# Reshaping a minibinder interface, side chain by side chain

The target was a bacterial dinitrogenase iron-molybdenum cofactor biosynthesis domain-containing protein.

Target sequence: MNHKKTLMKKIAVPSSNGLLGVHFGHCEHFYIYETEGGKVKKKEVITPPPHQPDLYPAWLNEKKVTHVIAGGMGQKAIDNFKSKSINIHTGAPQKSPDEIIQRFLNGTLETTANLCDH

Starting binder: QIIILNMTVEELKKLIEKHKGDVMIGIADKSKGEKKITFYIFPDKDKEALKEFYKELKKEKSKIIFVQLGDKLNIPLSLKNLIEYYLNIKQ

A model of the two together, with the target as the first chain:
Amino acid sequence: MNHKKTLMKKIAVPSSNGLLGVHFGHCEHFYIYETEGGKVKKKEVITPPPHQPDLYPAWLNEKKVTHVIAGGMGQKAIDNFKSKSINIHTGAPQKSPDEIIQRFLNGTLETTANLCDH
Amino acid sequence: QIIILNMTVEELKKLIEKHKGDVMIGIADKSKGEKKITFYIFPDKDKEALKEFYKELKKEKSKIIFVQLGDKLNIPLSLKNLIEYYLNIKQ
Repeated sequence: MNHKKTLMKKIAVPSSNGLLGVHFGHCEHFYIYETEGGKVKKKEVITPPPHQPDLYPAWLNEKKVTHVIAGGMGQKAIDNFKSKSINIHTGAPQKSPDEIIQRFLNGTLETTANLCDH
Repeated sequence: QIIILNMTVEELKKLIEKHKGDVMIGIADKSKGEKKITFYIFPDKDKEALKEFYKELKKEKSKIIFVQLGDKLNIPLSLKNLIEYYLNIKQ
């Protein structure tokens, strides 16, 4: 059974200086992409609230985010996102959010398991 | 080049009516103390979505701050400066 709703994703990317942020909790903006059938329908660029422990997973969950793509993320944040059924992709390269999204949707985004391994 | 326009919905309709191709429209919005910019992307063949979009813009009195014709999903330097201007000017 193929439903258009099963192809929709809402993908958040933390950003600093126009690039994907190295740490999930240190960003100037969040880019949030609403996609359907592998194509971007809507993009939001939002100044997030000041960072506090556990704030961003709840804030992104309220916005109905389904996926997060980040460089690095601490285990506490990972567990928090998992508790909200939000898919997490870490180890993404420091490229612009638009480029990250295109590579993700095309299946060509290469990630590392952990930034500390390099 | 990207032209940053402060245009009415009627002006936007006229601009898009003459254009064949994809369109990206940037809207400045403020909700619950959040400042955000929303970019809506309309493929050339999705013109019915534009009818509902125009109604929503008029109803919400939305501010159109950006229009790009023949859209490619990228971020030019001028768009970065626009984002910083509308989201927050540093004090």

All structures and binding outcomes here came from computational prediction, and none was measured.

## The 73–76 loop, strand 2 and helix 3

The first candidate was I75→T, at a binder loop residue that only grazed the target's Y31, K43 and D98. Adding it was predicted to leave binding about the same. Threonine kept no lasting contact, while binder I83 settled against target H29. The isoleucine had apparently contributed little.

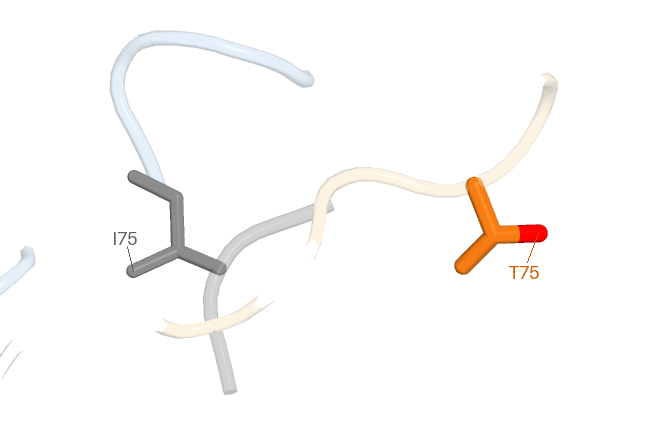
I75→T, with the old side chain gray and the new one orange; target residues, blue in the close-ups, are too distant to appear here. Here and below, any dashes link polar atoms that lie close in one sampled model; the discussion ignores those that don't recur across predictions.

Next came D46→N + L87→R. The binder's loop aspartate had formed a salt bridge with target K41, and its helix 3 leucine had rested on target H29 and V45. This binder was expected to bind far less avidly than the running best, and no reliable pose emerged. Losing a charge pair or putting a charge on a partly hydrophobic patch could each have been responsible.

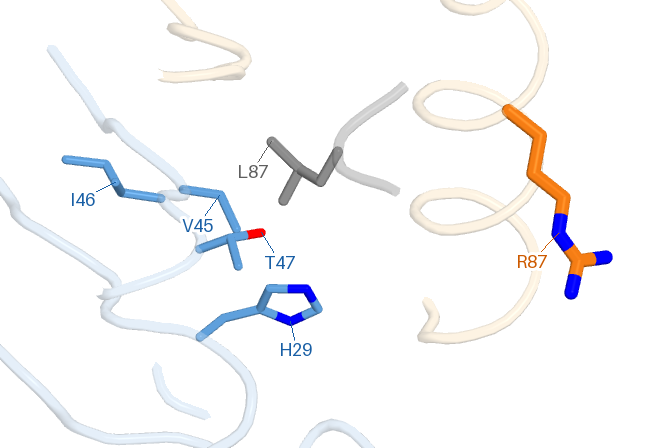
L87→R, superimposed on the earlier pose near target H29, V45, I46 and T47.

I75→F returned to the lightly engaged loop position. It made for an essentially unchanged binder in the prediction. The ring lay against target K43 and D98, but touching these flexible, charged residues seemed to add little.

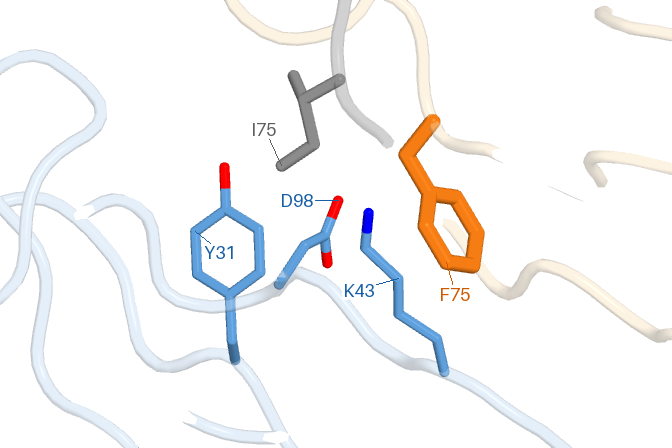
I75→F beside target Y31, K43 and D98.

T38→E + F39→W altered the binder's strand 2, which paired with a target strand. T38 had packed against target K42 and E44, while F39 shared a backbone hydrogen bond with target K43 and leaned on K43 and V45. The pair was predicted to weaken binding greatly, leaving no dependable pose. An acid beside target E44, or the larger ring, may have upset the pairing.

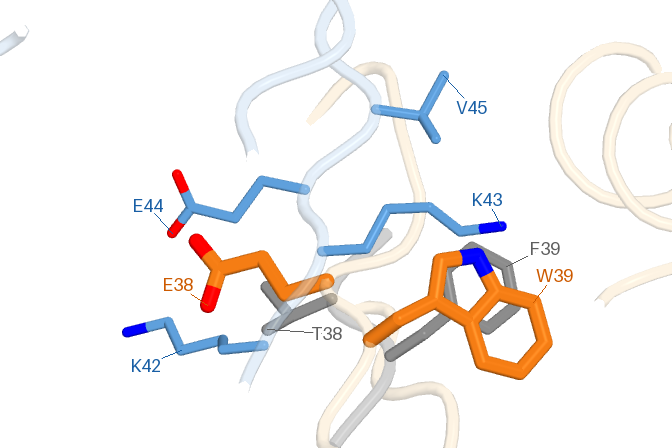
T38→E + F39→W, superimposed on the earlier pose along target K42 to V45.

L73→I + I75→F combined the loop phenylalanine with a mutation at L73, which had touched target V40. The computed avidity roughly matched the running best's. Binder F75 reached target V40, I101 and Q102, and binder P76 met target K43. However, binder I73 and I41 lost V40, and F39 lost target V45, so gains and losses plausibly cancelled. The starting design remained the running best.

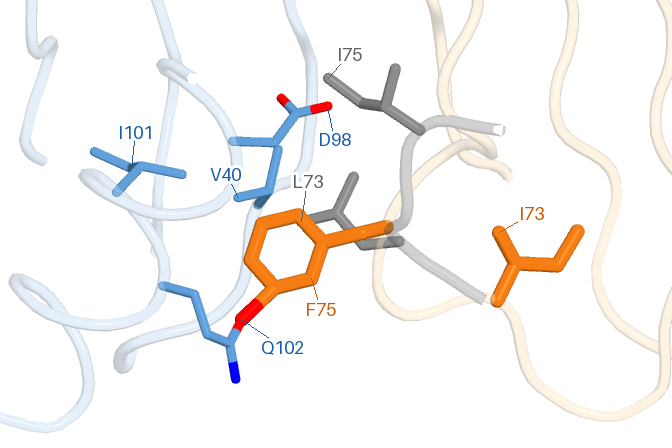
L73→I + I75→F near target V40, D98, I101 and Q102.

## Strand 2 and the helices around it

In I37→V + F53→L, the strand isoleucine had been backbone-bonded to target V45, and the helix 2 phenylalanine had no persistent target contact. The result was a better predicted binder, which became the running best. V37 kept the backbone bond and L53 stayed off the interface. Binder L77 gained a backbone hydrogen bond to target K43, while F39 and I41 lost their packing on target V45 and V40, respectively. These shifts did not clearly explain the gain, and neither mutation could be credited alone.

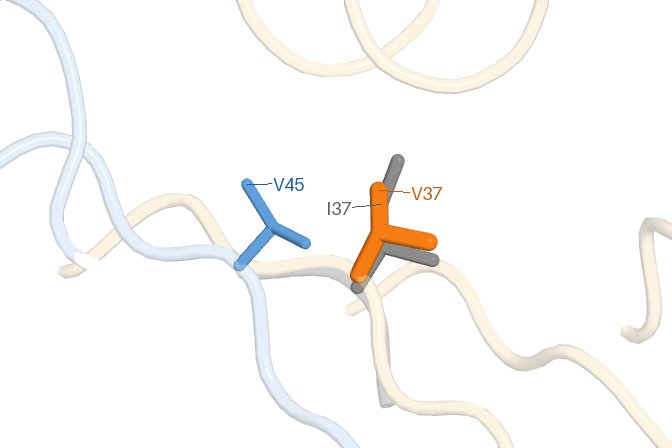
I37→V beside target V45.

E34→Y + F39→W replaced a binder glutamate that hydrogen-bonded to target W59 and paired with K63, along with the ring lying on target K43. Binding was predicted to be much weaker, and the complex could not be placed with confidence. Tyrosine could not keep the salt bridge, though the tryptophan, present in an earlier large loss, was equally suspect.

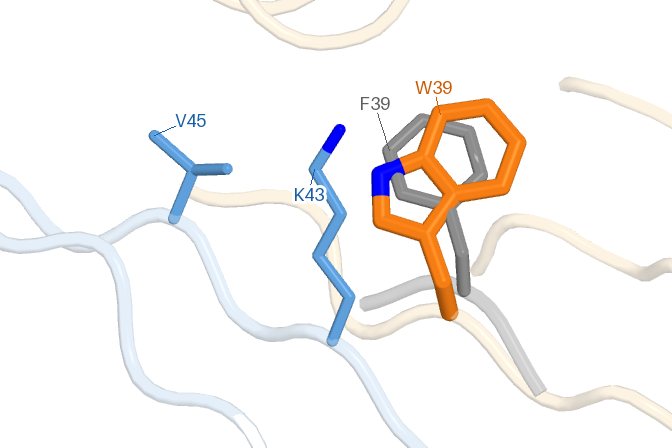
F39→W, superimposed on the earlier pose near target K43 and V45.

E34→Q + V37→G changed the same glutamate and the valine backbone-bonded to target V45. The modelled avidity fell far below the running best's, again without a trustworthy pose. Glutamine lacked the charge to complement target K63, and glycine tends to destabilize strands. Either might have mattered.

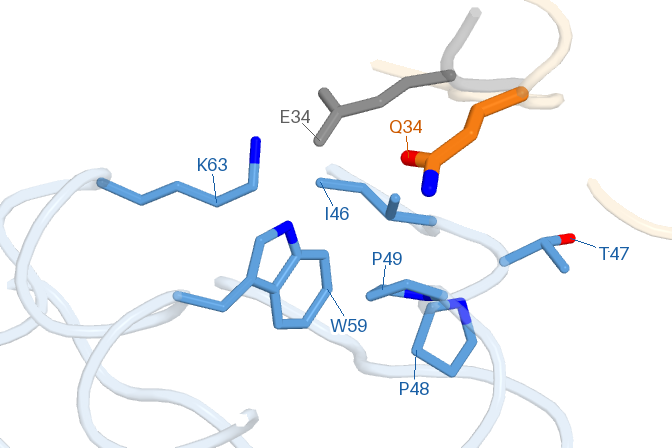
E34→Q, superimposed on the earlier pose near target I46, T47, W59 and K63.

Y40→R + L87→H replaced the binder ring lying on target K42 and the leucine on target H29 and V45. This made for a much worse predicted binder. R40 only brushed K42, H87 held no contact, and binder I41 lost its backbone bond to target K41. Two packing contacts had faded together, and arginine was probably a poor neighbor for lysine.

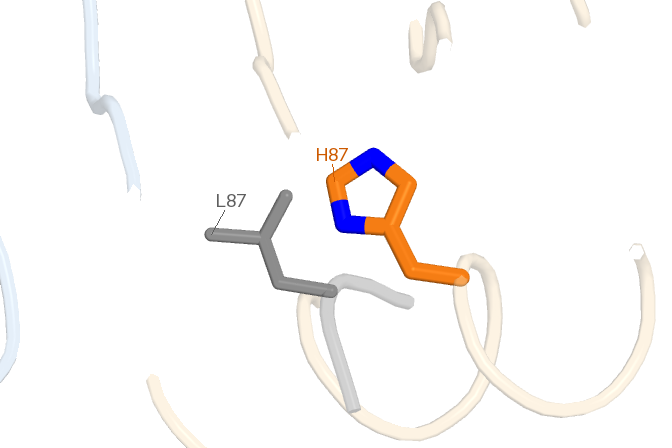
L87→H, with no target residue near enough to be drawn.

## The loop after strand 2, and the paired strands

P43→Y changed a binder loop proline that had no regular contact with the target. Adding it was predicted to tighten binding, and it joined the running best. The tyrosine packed against target K39, V40 and K41 and hydrogen-bonded to the V40 backbone, while binder I41 gained packing on K41. The ring likely extended the interface by covering the valine and the lysines' hydrocarbon stems.

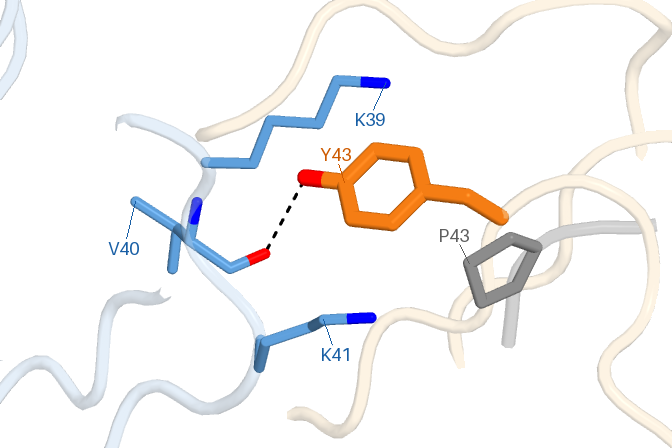
P43→Y beside target K39, V40 and K41.

F39→E put an acid where the binder's ring had lain on target K43. This candidate was expected to bind less avidly than the running best. E39 kept the backbone bond and packing and even formed a salt bridge with K43, but binder Y43 slipped off target K41. An exposed charge pair apparently could not replace the phenyl ring.

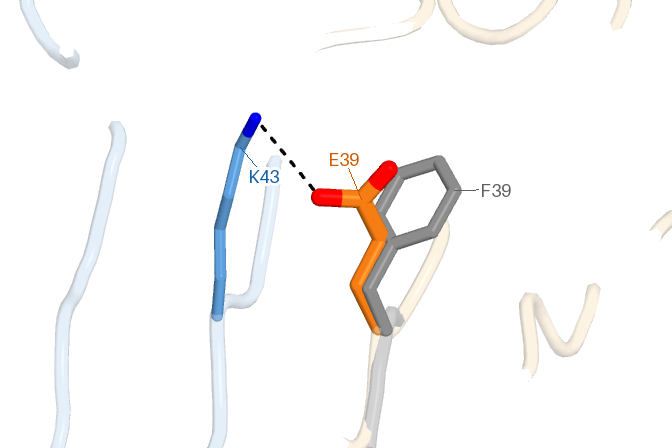
F39→E beside target K43.

Y40→T shortened the binder side chain resting on target K42. By prediction, it made for a far worse binder. Threonine merely skimmed target K41 and K42, binder I41 lost its packing on K41, and Y43 left target V40. As threonine suits strands, the likelier cause was loss of the broad aromatic face, which the earlier arginine had also lacked.

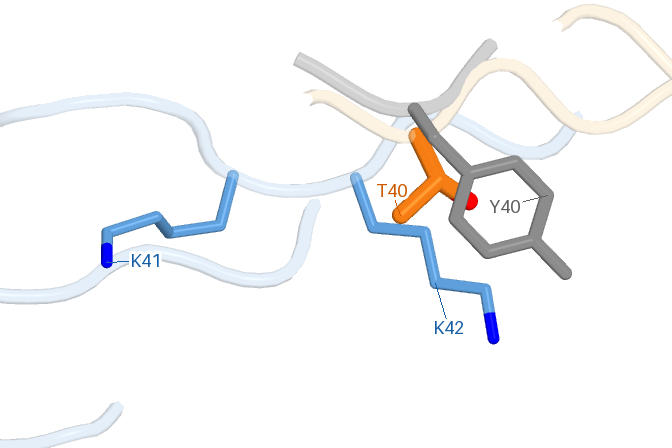
Y40→T beside target K41 and K42.

T38→D replaced the binder threonine lying against target K42 and E44. It was predicted to make binding far weaker, with no convincing pose. Like the earlier glutamate, aspartate removed a β-branched side chain and brought negative charge near target E44. This time the substitution sufficed alone.

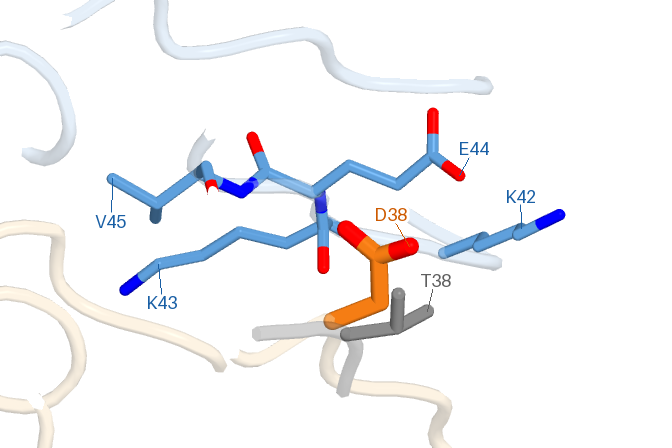
T38→D, superimposed on the earlier pose along target K42 to V45.

## Helix 3, the flanking loops and helix 1

K80→R + L87→F altered the binder's helix 3, where lysine had touched target N17 and G18 and leucine had covered target H29 and V45. The predicted avidity was far below the running best's. R80 hydrogen-bonded to N17, but F87 found no stable contact and binder L77 lost its bond to target K43. All three replacements of L87 had accompanied large losses, suggesting a need for leucine's shape, although each came with a second mutation.

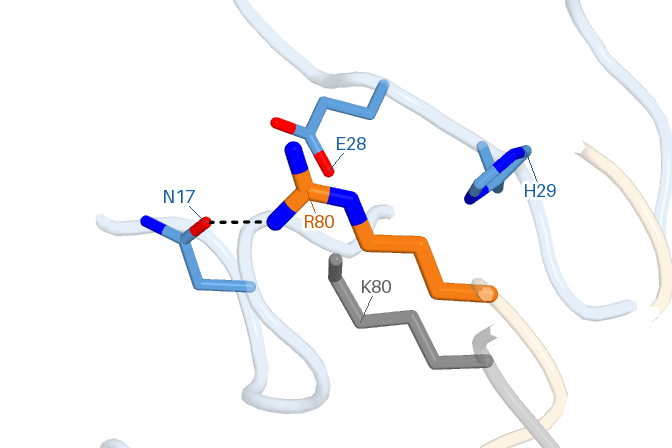
K80→R near target N17, E28 and H29.

Y43→S removed the binder ring spanning target K39, V40 and K41. It gave a worse binder in the model. Serine made no sustained contact, binder I41 lost its packing on target K41, and L77 lost its bond to target K43. A hydroxyl without the ring's reach and surface was evidently insufficient.

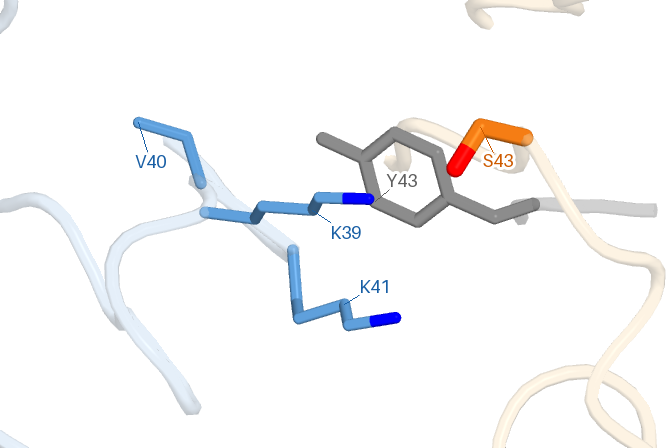
Y43→S beside target K39, V40 and K41.

I75→P + P76→F moved a proline one place along the binder loop. In the running best, I75 had a backbone hydrogen bond to target Q102, and P76 sat against target D98, I101 and Q102. Binding was predicted to tighten, and both mutations were carried forward. F76 kept those three partners and added target V40, whereas P75 only brushed the target and binder L77 lost its bond to target K43. The ring probably covered the V40/I101 patch better, perhaps braced by the proline, but their contributions were not separated.

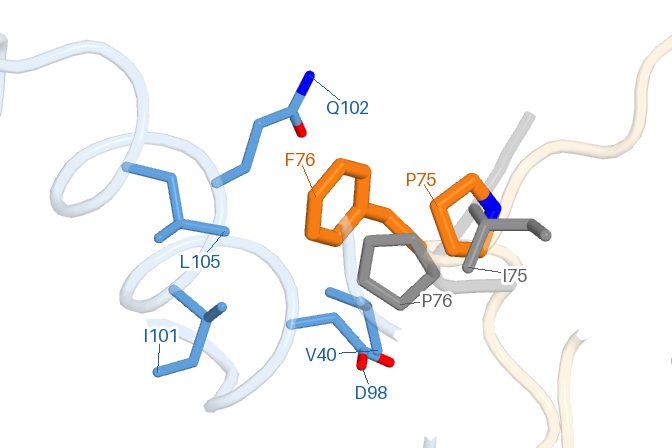
I75→P + P76→F near target V40, D98, I101, Q102 and L105.

I16→V trimmed a residue in the binder's helix 1 that did not engage the target. It was expected to bind about as avidly as the running best and was not retained. Valine also made no contact, consistent with the neutral result.

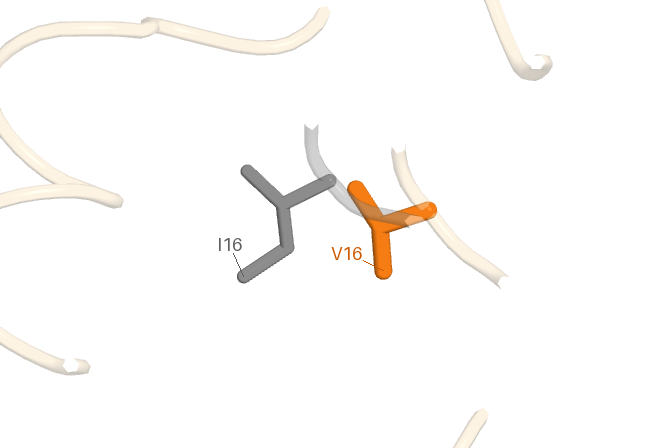
I16→V, with no target residue in drawing range.

L73→I + N81→K changed binder loop and helix 3 residues, neither of which now held a target contact. The predicted binder was essentially unchanged, and the pair was not kept. Both side chains stayed clear of the target, and a new backbone hydrogen bond from binder P75 to target K43 brought no evident benefit.

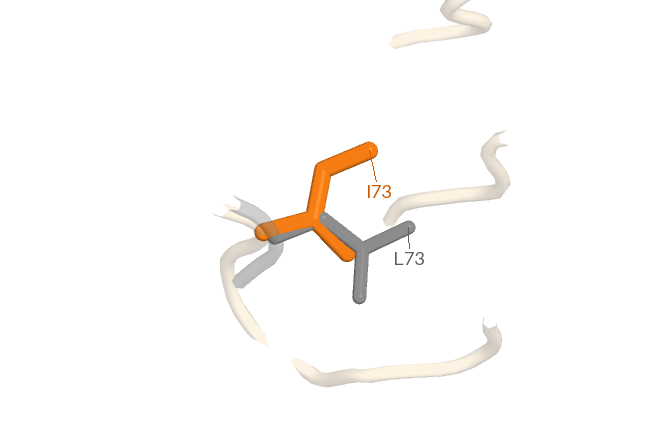
L73→I, with no target residue close enough to show.

## The assembled interface

The best design overall carried I37→V + P43→Y + F53→L + I75→P + P76→F. It was predicted to bind far better than the starting design, with a confidently modelled interface.

Final binder: QIIILNMTVEELKKLIEKHKGDVMIGIADKSKGEKKVTFYIFYDKDKEALKELYKELKKEKSKIIFVQLGDKLNPFLSLKNLIEYYLNIKQ

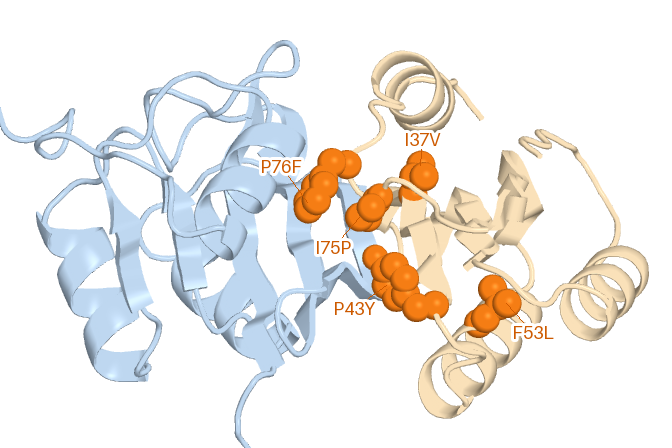
The final complex, with the target pale blue, the binder pale orange and the mutated side chains as orange spheres.

The predictions favored an intact binder strand 2, with residues 35, 37, 39 and 41 backbone-bonded to target T47, V45, K43 and K41. Along it they favored threonine at 38, phenylalanine at 39 and tyrosine at 40, so that aromatic faces lay on the target's lysines. Beyond it, they favored tyrosine at 43 over target K39 to K41, and proline at 75 with phenylalanine at 76 facing target V40 and I101.

On less direct evidence from paired mutations, they supported keeping binder L87 against target H29 and V45, and the acids E34 and D46 opposite target K63 and K41. They disfavored acids at binder 38 and 39, small side chains at 40 and 43, and possibly tryptophan at 39 or glycine at 37. Although this target surface was rich in lysine, the predicted interface was better served by covering those side chains with rings than by adding acids to the strand.